A surface that mixes exposed hydrophobic side chains with charges of both signs poses an awkward problem: a binder has to cover the greasy parts without stranding a charge away from water or a partner. The target here, a DUF982 domain-containing protein from Mesorhizobium, offered such a site, with valines and leucines close to aspartates and arginines. The binder was a nanobody. All structures and binding effects below were predicted by computation, and none was measured.

Target sequence: MARTRRFRKPIVVQPGRIDRDRVVLSVSDAAEVLLKDWPTPASKTRLAAIAACLAVIRGDKPPRVARQAFIVAAKDARILLGEQI

Starting nanobody: EVQLVESGGGLVQPGGSLRLSCAASGRIDSNYVMAWYRQAPGKGRELVAGIAFGRFTRYADSVKGRFTISRDNAKNTLYLQMNSLRPEDTAVYYCAAANIYSTGGRLYRESNMEYWGQGTLVTVSS

The two are predicted to dock like this:
């Protein structure tokens, strides 16, 4: 299993059906939700979050860049339940 | 090792209320998801309500506005307050729990639940 960049604190999302409710712990988790479970696939914030995840995976950006872009996209898509504080 | 024991089931008239309890023993902390599932006779088991990290709640559409899940961490006990009960709420109610990080972050998949109670029967009938 490929190593992934972890977030400092988890993000909780509900992309649609209850069985898809997810805790997002890493850039890899975020990418999976963005690519496979996103309710608004054409949204600009989704595309920006995917780009941020790729930049982190390439080593160009720290994980917090992807985490923040993911939160913005999740809020825009109205799937964010919250962040563990 | 965790054990879950449900209580509070019974017979109630339509429109009535019940409060279910699930006492947990062992190491359940805020990194666990806990949930109530129910199974009516001849049907599959379905999620009723869940709570993650002791704070993020989720409800099945059929119970929203009528049922409230809560967790008392000091007593290590999960509750389900059921109001405005209907005959279709008749089922065996099960408490379930899983370590969130052991499920790959999938909060309420039935197959990911690690611990199950034995169930408590709720009958809603006139």
């Amino acid at each position: 299993m490929a190593r992934t960049r972890r977030f400092r604190k988890p993000i909780v999302v509900q992309p649609g059906r209850i069985d898809r409710d997810r805790v997002v712990l890493s850039v890899s988790d975020a990418a999976e939700v963005l690519l496979k479970d996103w309710p608004t696939p054409a949204s600009k914030t989704r595309l920006a979050a995917i780009a941020a995840c790729l930049a982190v995976i390439r080593g160009d950006k720290p994980p917090r860049v992807a985490r923040q872009a993911f939160i913005v996209a999740a809020k825009d898509a109205r799937i964010l339940l919250g962040e563990q504080i | 090792e965790v054990q879950l024991v449900e209580s509070g089931g019974g017979l109630v008239q339509p429109g009535g209320s019940l409060r279910l309890s699930c006492a947990a023993s062992g190491r359940i902390d805020s990194n666990y998801v806990m949930a109530w599932y129910r199974q009516a006779p001849g049907k599959g088991r379905e999620l009723v309500a869940g709570i993650a990290f002791g704070r993020f709640t989720r409800y099945a559409d059929s119970v929203k506005g009528r049922f409230t899940i809560s967790r008392d961490n000091a007593k290590n006990t999960l509750y389900l307050q059921m109001n405005s009960l209907r005959p279709e709420d008749t089922a065996v109610y099960y408490c379930a729990a899983a370590n969130i990080y052991s499920t790959g972050g999938r909060l309420y998949r039935e197959s990911n639940m690690e611990y199950w109670g034995q169930g408590t029967l709720v009958t809603v009938s006139s």

Residues are numbered sequentially along each chain, not by an antibody scheme, and CDR1, CDR2 and CDR3 are the nanobody's variable loops. Each round made two replacements in the best design so far and was judged against that design.

## Round 1

Introducing Val33Ala in CDR1 and Leu107Val in CDR3 raised the binder's predicted affinity. Position 33 had no stable target contact either way. Leu107 had lain against target Asp21, Arg22 and Val23 and formed a backbone hydrogen bond with Asp21, whereas the shorter valine only grazed Asp21. These reduced contacts did not explain the gain. Both replacements were carried forward.

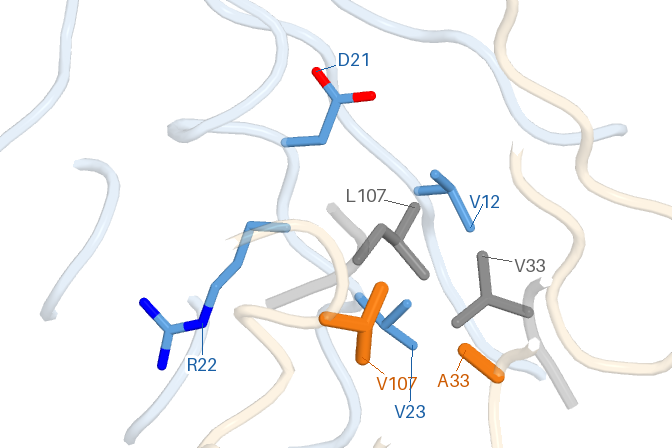
Leu107Val and Val33Ala with target Val12, Asp21, Arg22 and Val23; old side chains are gray, new ones orange and target residues blue. These views use one predicted model apiece and draw its polar contacts as dashes; the text goes by what most predictions agree on, which may be fewer bonds.

## Round 2

With Gly54Asn in CDR2 and Val107Leu, the binder was predicted to bind less readily. Position 54 held no lasting contact before or after. Leucine recovered its backbone bond to target Asp21, but binder Phe53 lost target Pro10 and binder Tyr108 lost target Ile18. A local gain may therefore have cost packing elsewhere. Neither replacement was kept.

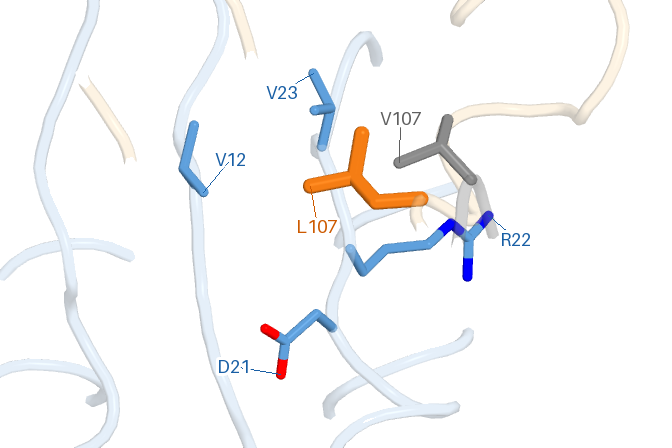
Val107Leu with target Val12, Asp21, Arg22 and Val23.

## Round 3

For Gly104Asn and Gly105Ser in CDR3, the computed consequence was a large loss in complex formation. The glycines had made backbone hydrogen bonds to target Arg22 and Val23, respectively, and the variant could not be placed reliably on the target. Glycine allows close approaches and unusual backbone angles, which at least one of these positions may have needed. Both glycines stayed.

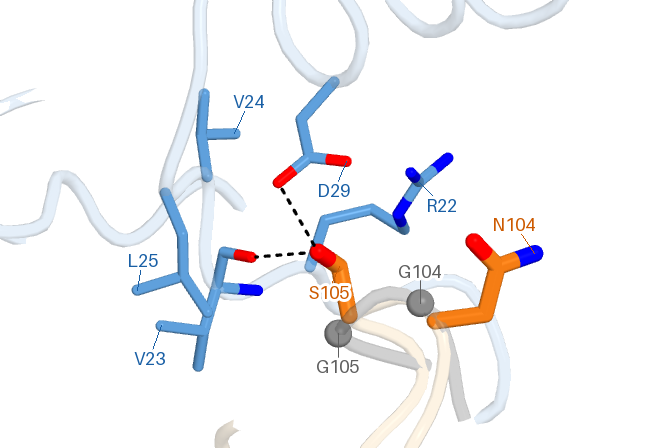
Gly104Asn and Gly105Ser with target Arg22, Val23, Val24, Leu25 and Asp29.

## Round 4

Introducing Ile100Met and Tyr101Gln into CDR3 lowered predicted affinity. Methionine preserved the contact with target Val23, but glutamine exchanged the tyrosine's packing against target Leu25 for a hydrogen bond to target Arg6. Binder Arg58 also lost its bond to the backbone of target Gly16. A hydrogen bond competing with water may have been poor compensation for nonpolar packing. The pair was dropped.

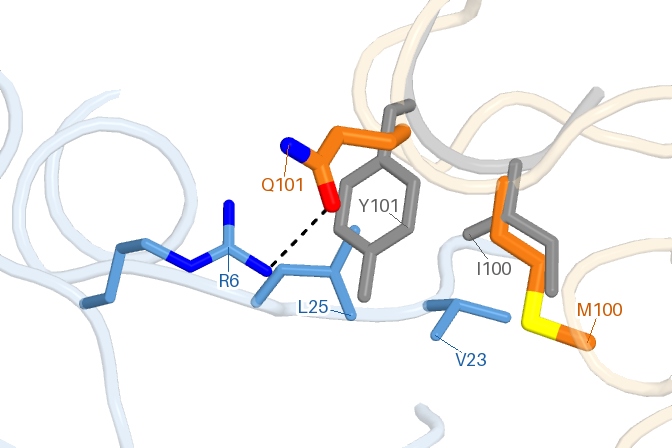
Ile100Met and Tyr101Gln with target Arg6, Val23 and Leu25.

## Round 5

Carrying Thr57Asn in CDR2 and Arg106Gln in CDR3, the binder was expected to bind more readily. Arg106 had formed a salt bridge with target Glu32, but sat close to the similarly positive target Arg22. Neutral glutamine still rested against Arg22, so relief of repulsion may have outweighed the lost bridge. Position 57 gave up only faint contacts, while binder Leu47 gained target Asp19 and binder Arg58 lost its bond to target Gly16. Both replacements were kept, their separate contributions unknown.

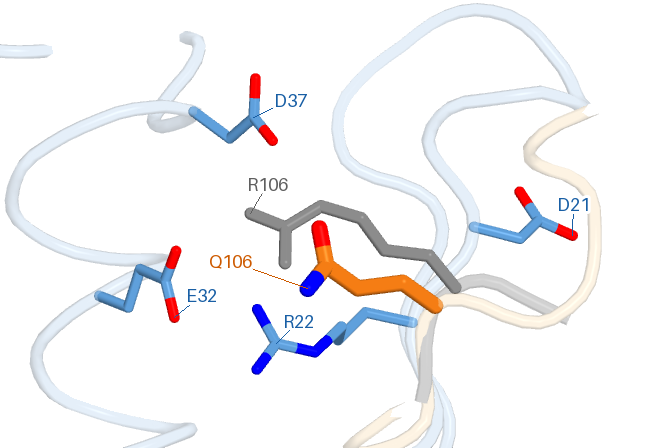
Arg106Gln with target Asp21, Arg22, Glu32 and Asp37.

## Round 6

The modelled effect of Arg58Ser in CDR2 and Gln106Tyr on complex formation was a loss. Serine hydrogen-bonded to target Gln14 and Asp21 and still met Ile18, but lacked arginine's salt bridge to Asp21 and its reach to Leu81. Tyrosine added a hydrogen bond to target Arg22, while binder Arg55 lost one to the backbone of target Glu83. Either replacement could have been responsible, and neither was retained.

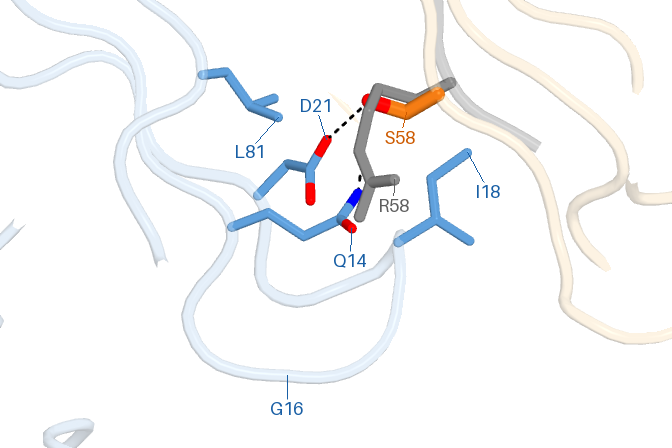
Arg58Ser with target Gln14, Gly16, Ile18, Asp21 and Leu81.

## Round 7

Introducing Ala52Val and Arg58Ser into CDR2 raised predicted affinity. Alanine had made no persistent contact, whereas valine reached target Val12 and Val23, both on strands. Ser58 made the same contacts as in round 6. Since the two variants shared that serine, their difference lay in having Val52, avoiding Tyr106, or both. A branched hydrocarbon meeting two target valines was a plausible source of the gain. Both replacements joined the best design so far.

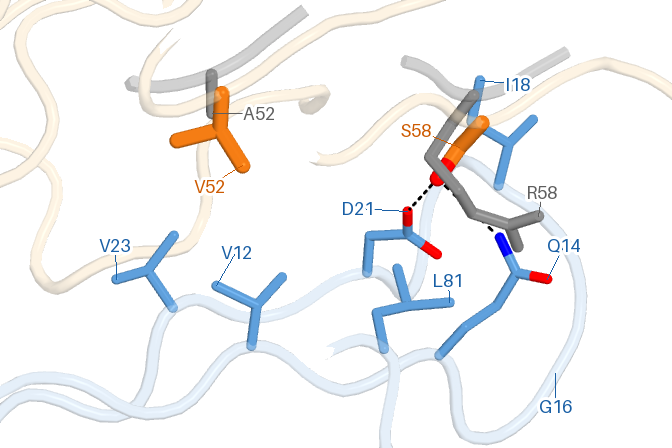
Ala52Val and Arg58Ser with target Val12, Gln14, Ile18, Asp21 and Val23.

## Round 8

With Phe56Lys in CDR2 and Gly105Leu, the binder was predicted to bind far less readily. Phe56 had covered target Val12, Leu81 and Gly82, and Gly105 had paired its backbone with that of target Val23. No dependable arrangement of the complex emerged, so charge on a nonpolar patch and crowding beside the strand remained only possible explanations. The variant was set aside.

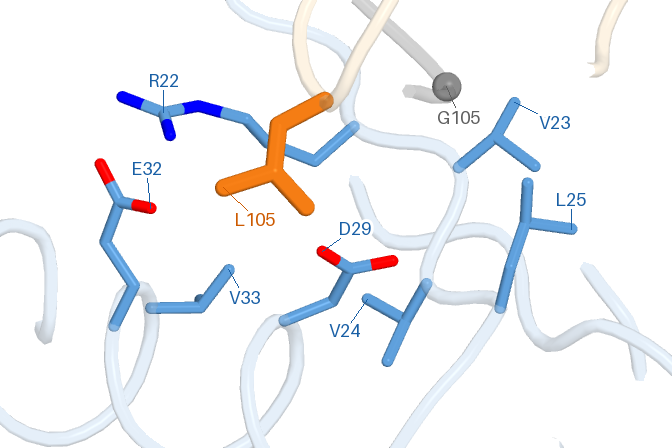
Gly105Leu with target Arg22, Val23, Leu25, Asp29 and Glu32.

## Round 9

For Ala33Asn and Gln106Arg, the computed result was a loss in complex formation. Position 33 again made no steady contact. The arginine lay against target Arg20 instead of Arg22, and binder Val107 gained contacts nearby, but binder Val52 and Phe53 both lost target Val23. This suggested a shift in the fit at the expense of hydrophobic packing. Neither replacement went forward.

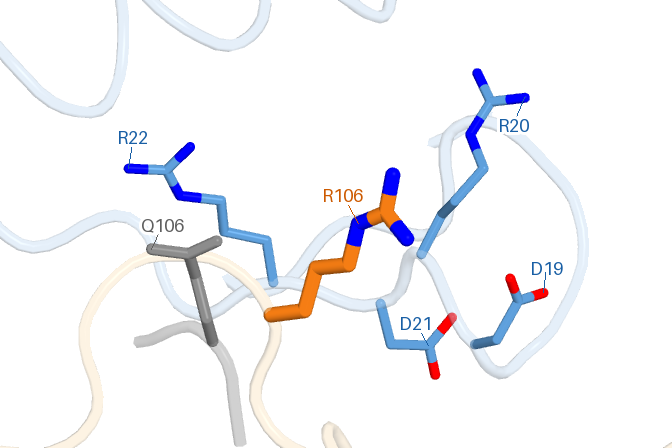
Gln106Arg with target Asp19, Arg20, Asp21 and Arg22.

## Round 10

Introducing Tyr59Phe in CDR2 and Gly105Arg sharply lowered predicted affinity. Either ring at position 59 merely brushed target Ile18. Arg105 kept the backbone bond to target Val23 and gained a salt bridge to Glu32, but brought positive charge near target Arg22. Binder Val52 lost both target valines, and binder Phe53 left target Val23 while gaining Gly82 and Glu83. The arginine seemed the likelier cause, and both replacements were discarded.

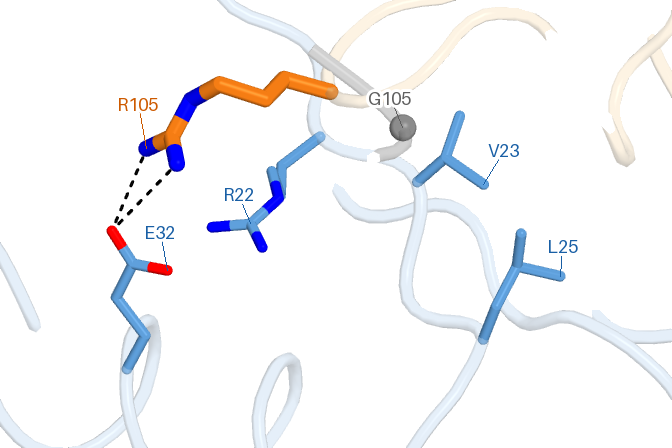
Gly105Arg with target Arg22, Val23, Leu25 and Glu32.

## Round 11

Given Ser58Thr and Gly104Glu, the binder was expected to bind less readily. Threonine reproduced serine's contacts with target Gln14, Ile18 and Asp21, and glutamate retained the backbone bond to target Arg22, so the edited positions offered no clear explanation. The losses appeared elsewhere: binder Tyr108 left target Ile18, and binder Arg109 lost its hydrogen bond to the backbone of target Asp19. The pair was not kept.

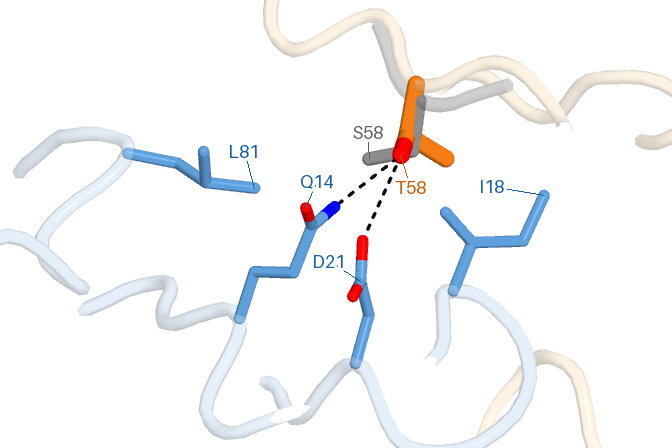
Ser58Thr with target Gln14, Ile18, Asp21 and Leu81.

## Round 12

The predicted consequence of Phe56Met and Gly105Tyr for complex formation was a large loss. Methionine still touched target Val12 and Gly82 but traded Leu81 for Glu83. Tyr105 leaned on target Glu32 and lacked the backbone bond to Val23. Binder Val52 and Phe53 also lost packing against the target valines. A bulky ring may have displaced CDR3, although removing the ring at position 56 could also have mattered. Both replacements were dropped.

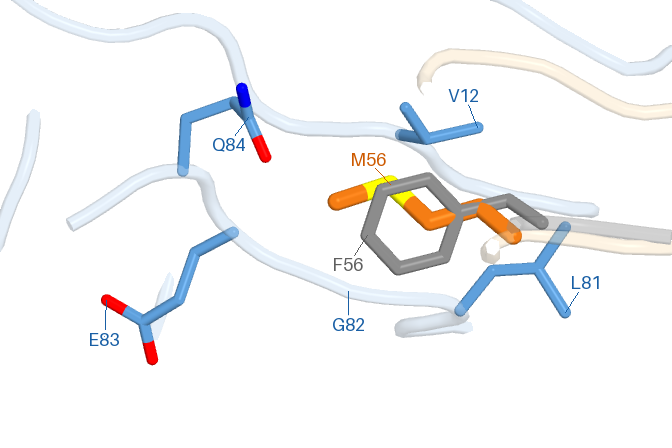
Phe56Met with target Val12, Leu81, Gly82, Glu83 and Gln84.

## Round 13

Introducing Tyr108Phe and Arg109Lys into CDR3 lowered modelled affinity. Phenylalanine preserved the ring's contacts with target Ile18 and Asp21. Lysine only skimmed target Asp19, losing arginine's hydrogen bond to its backbone, and binder Val52 lost target Val12. Lysine matches arginine's charge but not its reach or bonding geometry, which may have contributed. The best design so far was unchanged.

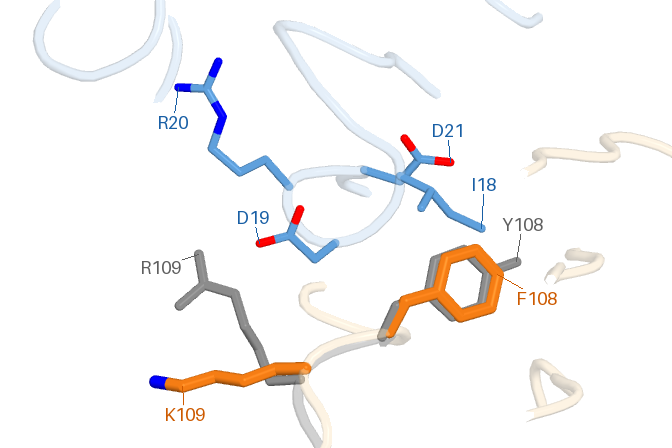
Tyr108Phe and Arg109Lys with target Ile18, Asp19, Arg20 and Asp21.

## Round 14

With Ser58Arg and Ile100Pro, the binder was predicted to bind much less readily. Arginine regained its broad contacts, including the salt bridge to target Asp21. Proline, however, made only glancing contact with target Val23 and Leu25, and binder Val52 lost both target valines. Earlier designs had accommodated Arg58, so suspicion fell on proline, whose ring restricts the backbone and could have reshaped CDR3. Neither replacement was retained.

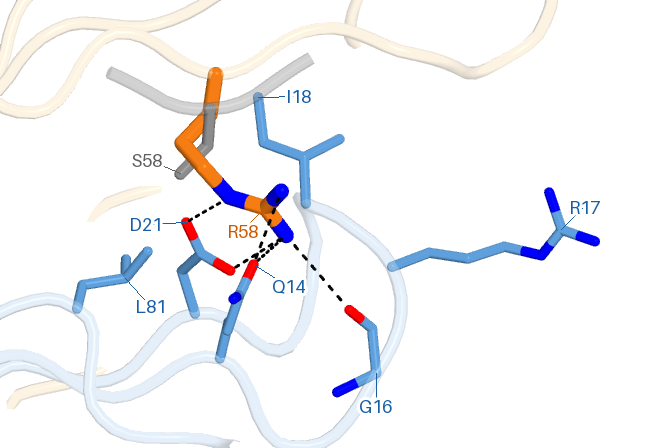
Ser58Arg with target Gln14, Gly16, Ile18, Asp21 and Leu81.

## Round 15

For Phe56Arg and Ser58Thr, the computed effect on complex formation was a large loss. There was no trustworthy bound structure from which to read new contacts. Thr58 had preserved its local interactions in round 11, which pointed toward Phe56Arg. As in round 8, a charged side chain had replaced the ring covering target Val12 and Leu81. The variant was discarded.

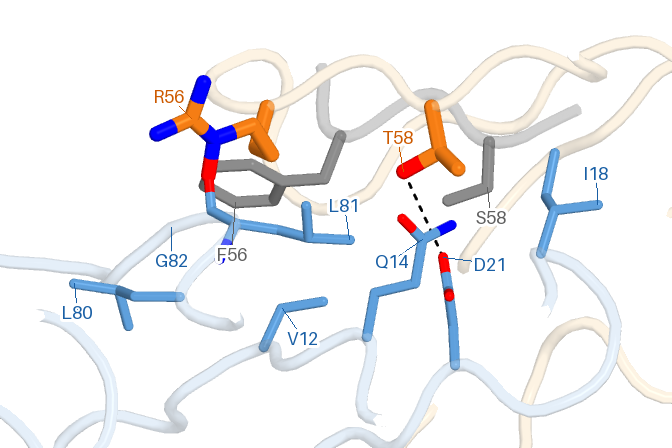
Phe56Arg and Ser58Thr with target Val12, Gln14, Asp21, Leu81 and Gly82.

## Round 16

Introducing Gly104Ser and Arg109Gln left predicted affinity about the same. The two positions lost their hydrogen bonds to target Arg22 and Asp19, respectively, and binder Gly105 lost its bond to target Val23. Meanwhile, binder Tyr101 gained target Pro10, and binder Gln106 moved from target Arg22 to Asp19 and Arg20. The new packing may have offset the missing bonds. With no clear advantage, the pair was not adopted.

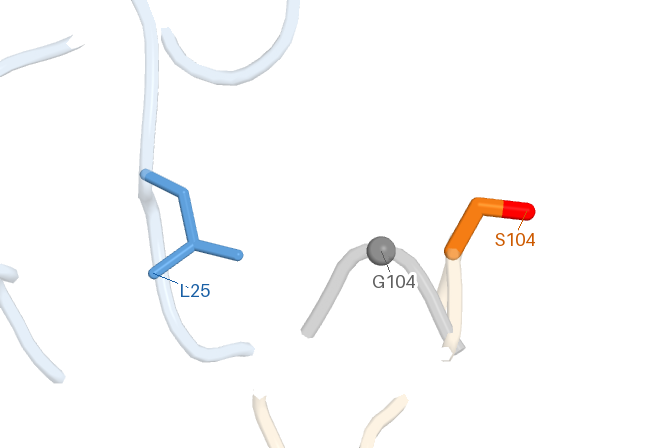
Gly104Ser with target Leu25.

## Round 17

Carrying Phe53Asn in CDR2 and Gln106Arg, the binder was expected to bind less readily. Phe53 had spanned target Pro10, Val12, Val23 and Gln84, whereas the small, polar asparagine just reached target Ile85. Arg106 recovered its salt bridge to target Glu32, along with its proximity to the positive target Arg22. Lost hydrophobic cover and renewed repulsion could both have contributed. Neither replacement was kept.

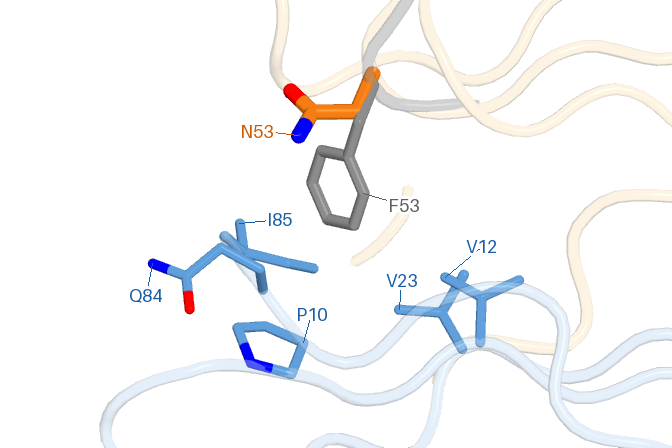
Phe53Asn with target Pro10, Val12, Val23, Gln84 and Ile85.

## What the predictions favored

The best design overall came from round 7 and carried Val33Ala, Ala52Val, Thr57Asn, Arg58Ser, Arg106Gln and Leu107Val. Its predicted binding was far better than that of the starting nanobody, and its interface was modelled with confidence.

Final nanobody: EVQLVESGGGLVQPGGSLRLSCAASGRIDSNYAMAWYRQAPGKGRELVAGIVFGRFNSYADSVKGRFTISRDNAKNTLYLQMNSLRPEDTAVYYCAAANIYSTGGQVYRESNMEYWGQGTLVTVSS

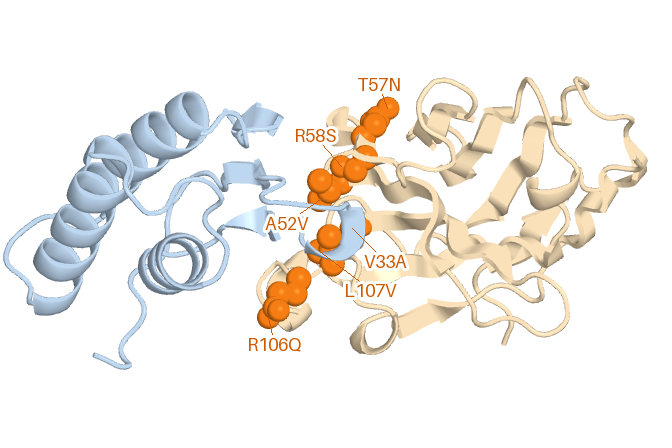
The whole final complex, with the target pale blue, the binder pale orange and side chains that differ from the start as orange spheres.

The predictions favored hydrophobic cover over the target's strands. Binder Val52, Phe53 and Phe56 together covered target Val12, Val23 and Leu81, supported by binder Ile100 on target Val23 and binder Tyr101 on target Leu25. Binder Leu47, in the framework, and Tyr108 covered target Ile18.

Around the target's charges, the preferred binder combination was a small hydrogen-bonding serine at 58 alongside Val52, a neutral glutamine at 106 and a compact valine at 107. Binder Gly105 lay against the target backbone, and every variant that replaced it fared far worse. Binder Gly104 and Arg109 supplied hydrogen bonds but tolerated a joint change to serine and glutamine.

Because replacements came in pairs, these preferences remained inferences. Within that limit, the predictions argued against giving the binder a positive charge at 56, a small polar group at 53, proline at 100, any side chain at 105 or arginine at 106. They also favored preserving the packing over the target's valines above gaining a salt bridge at its expense.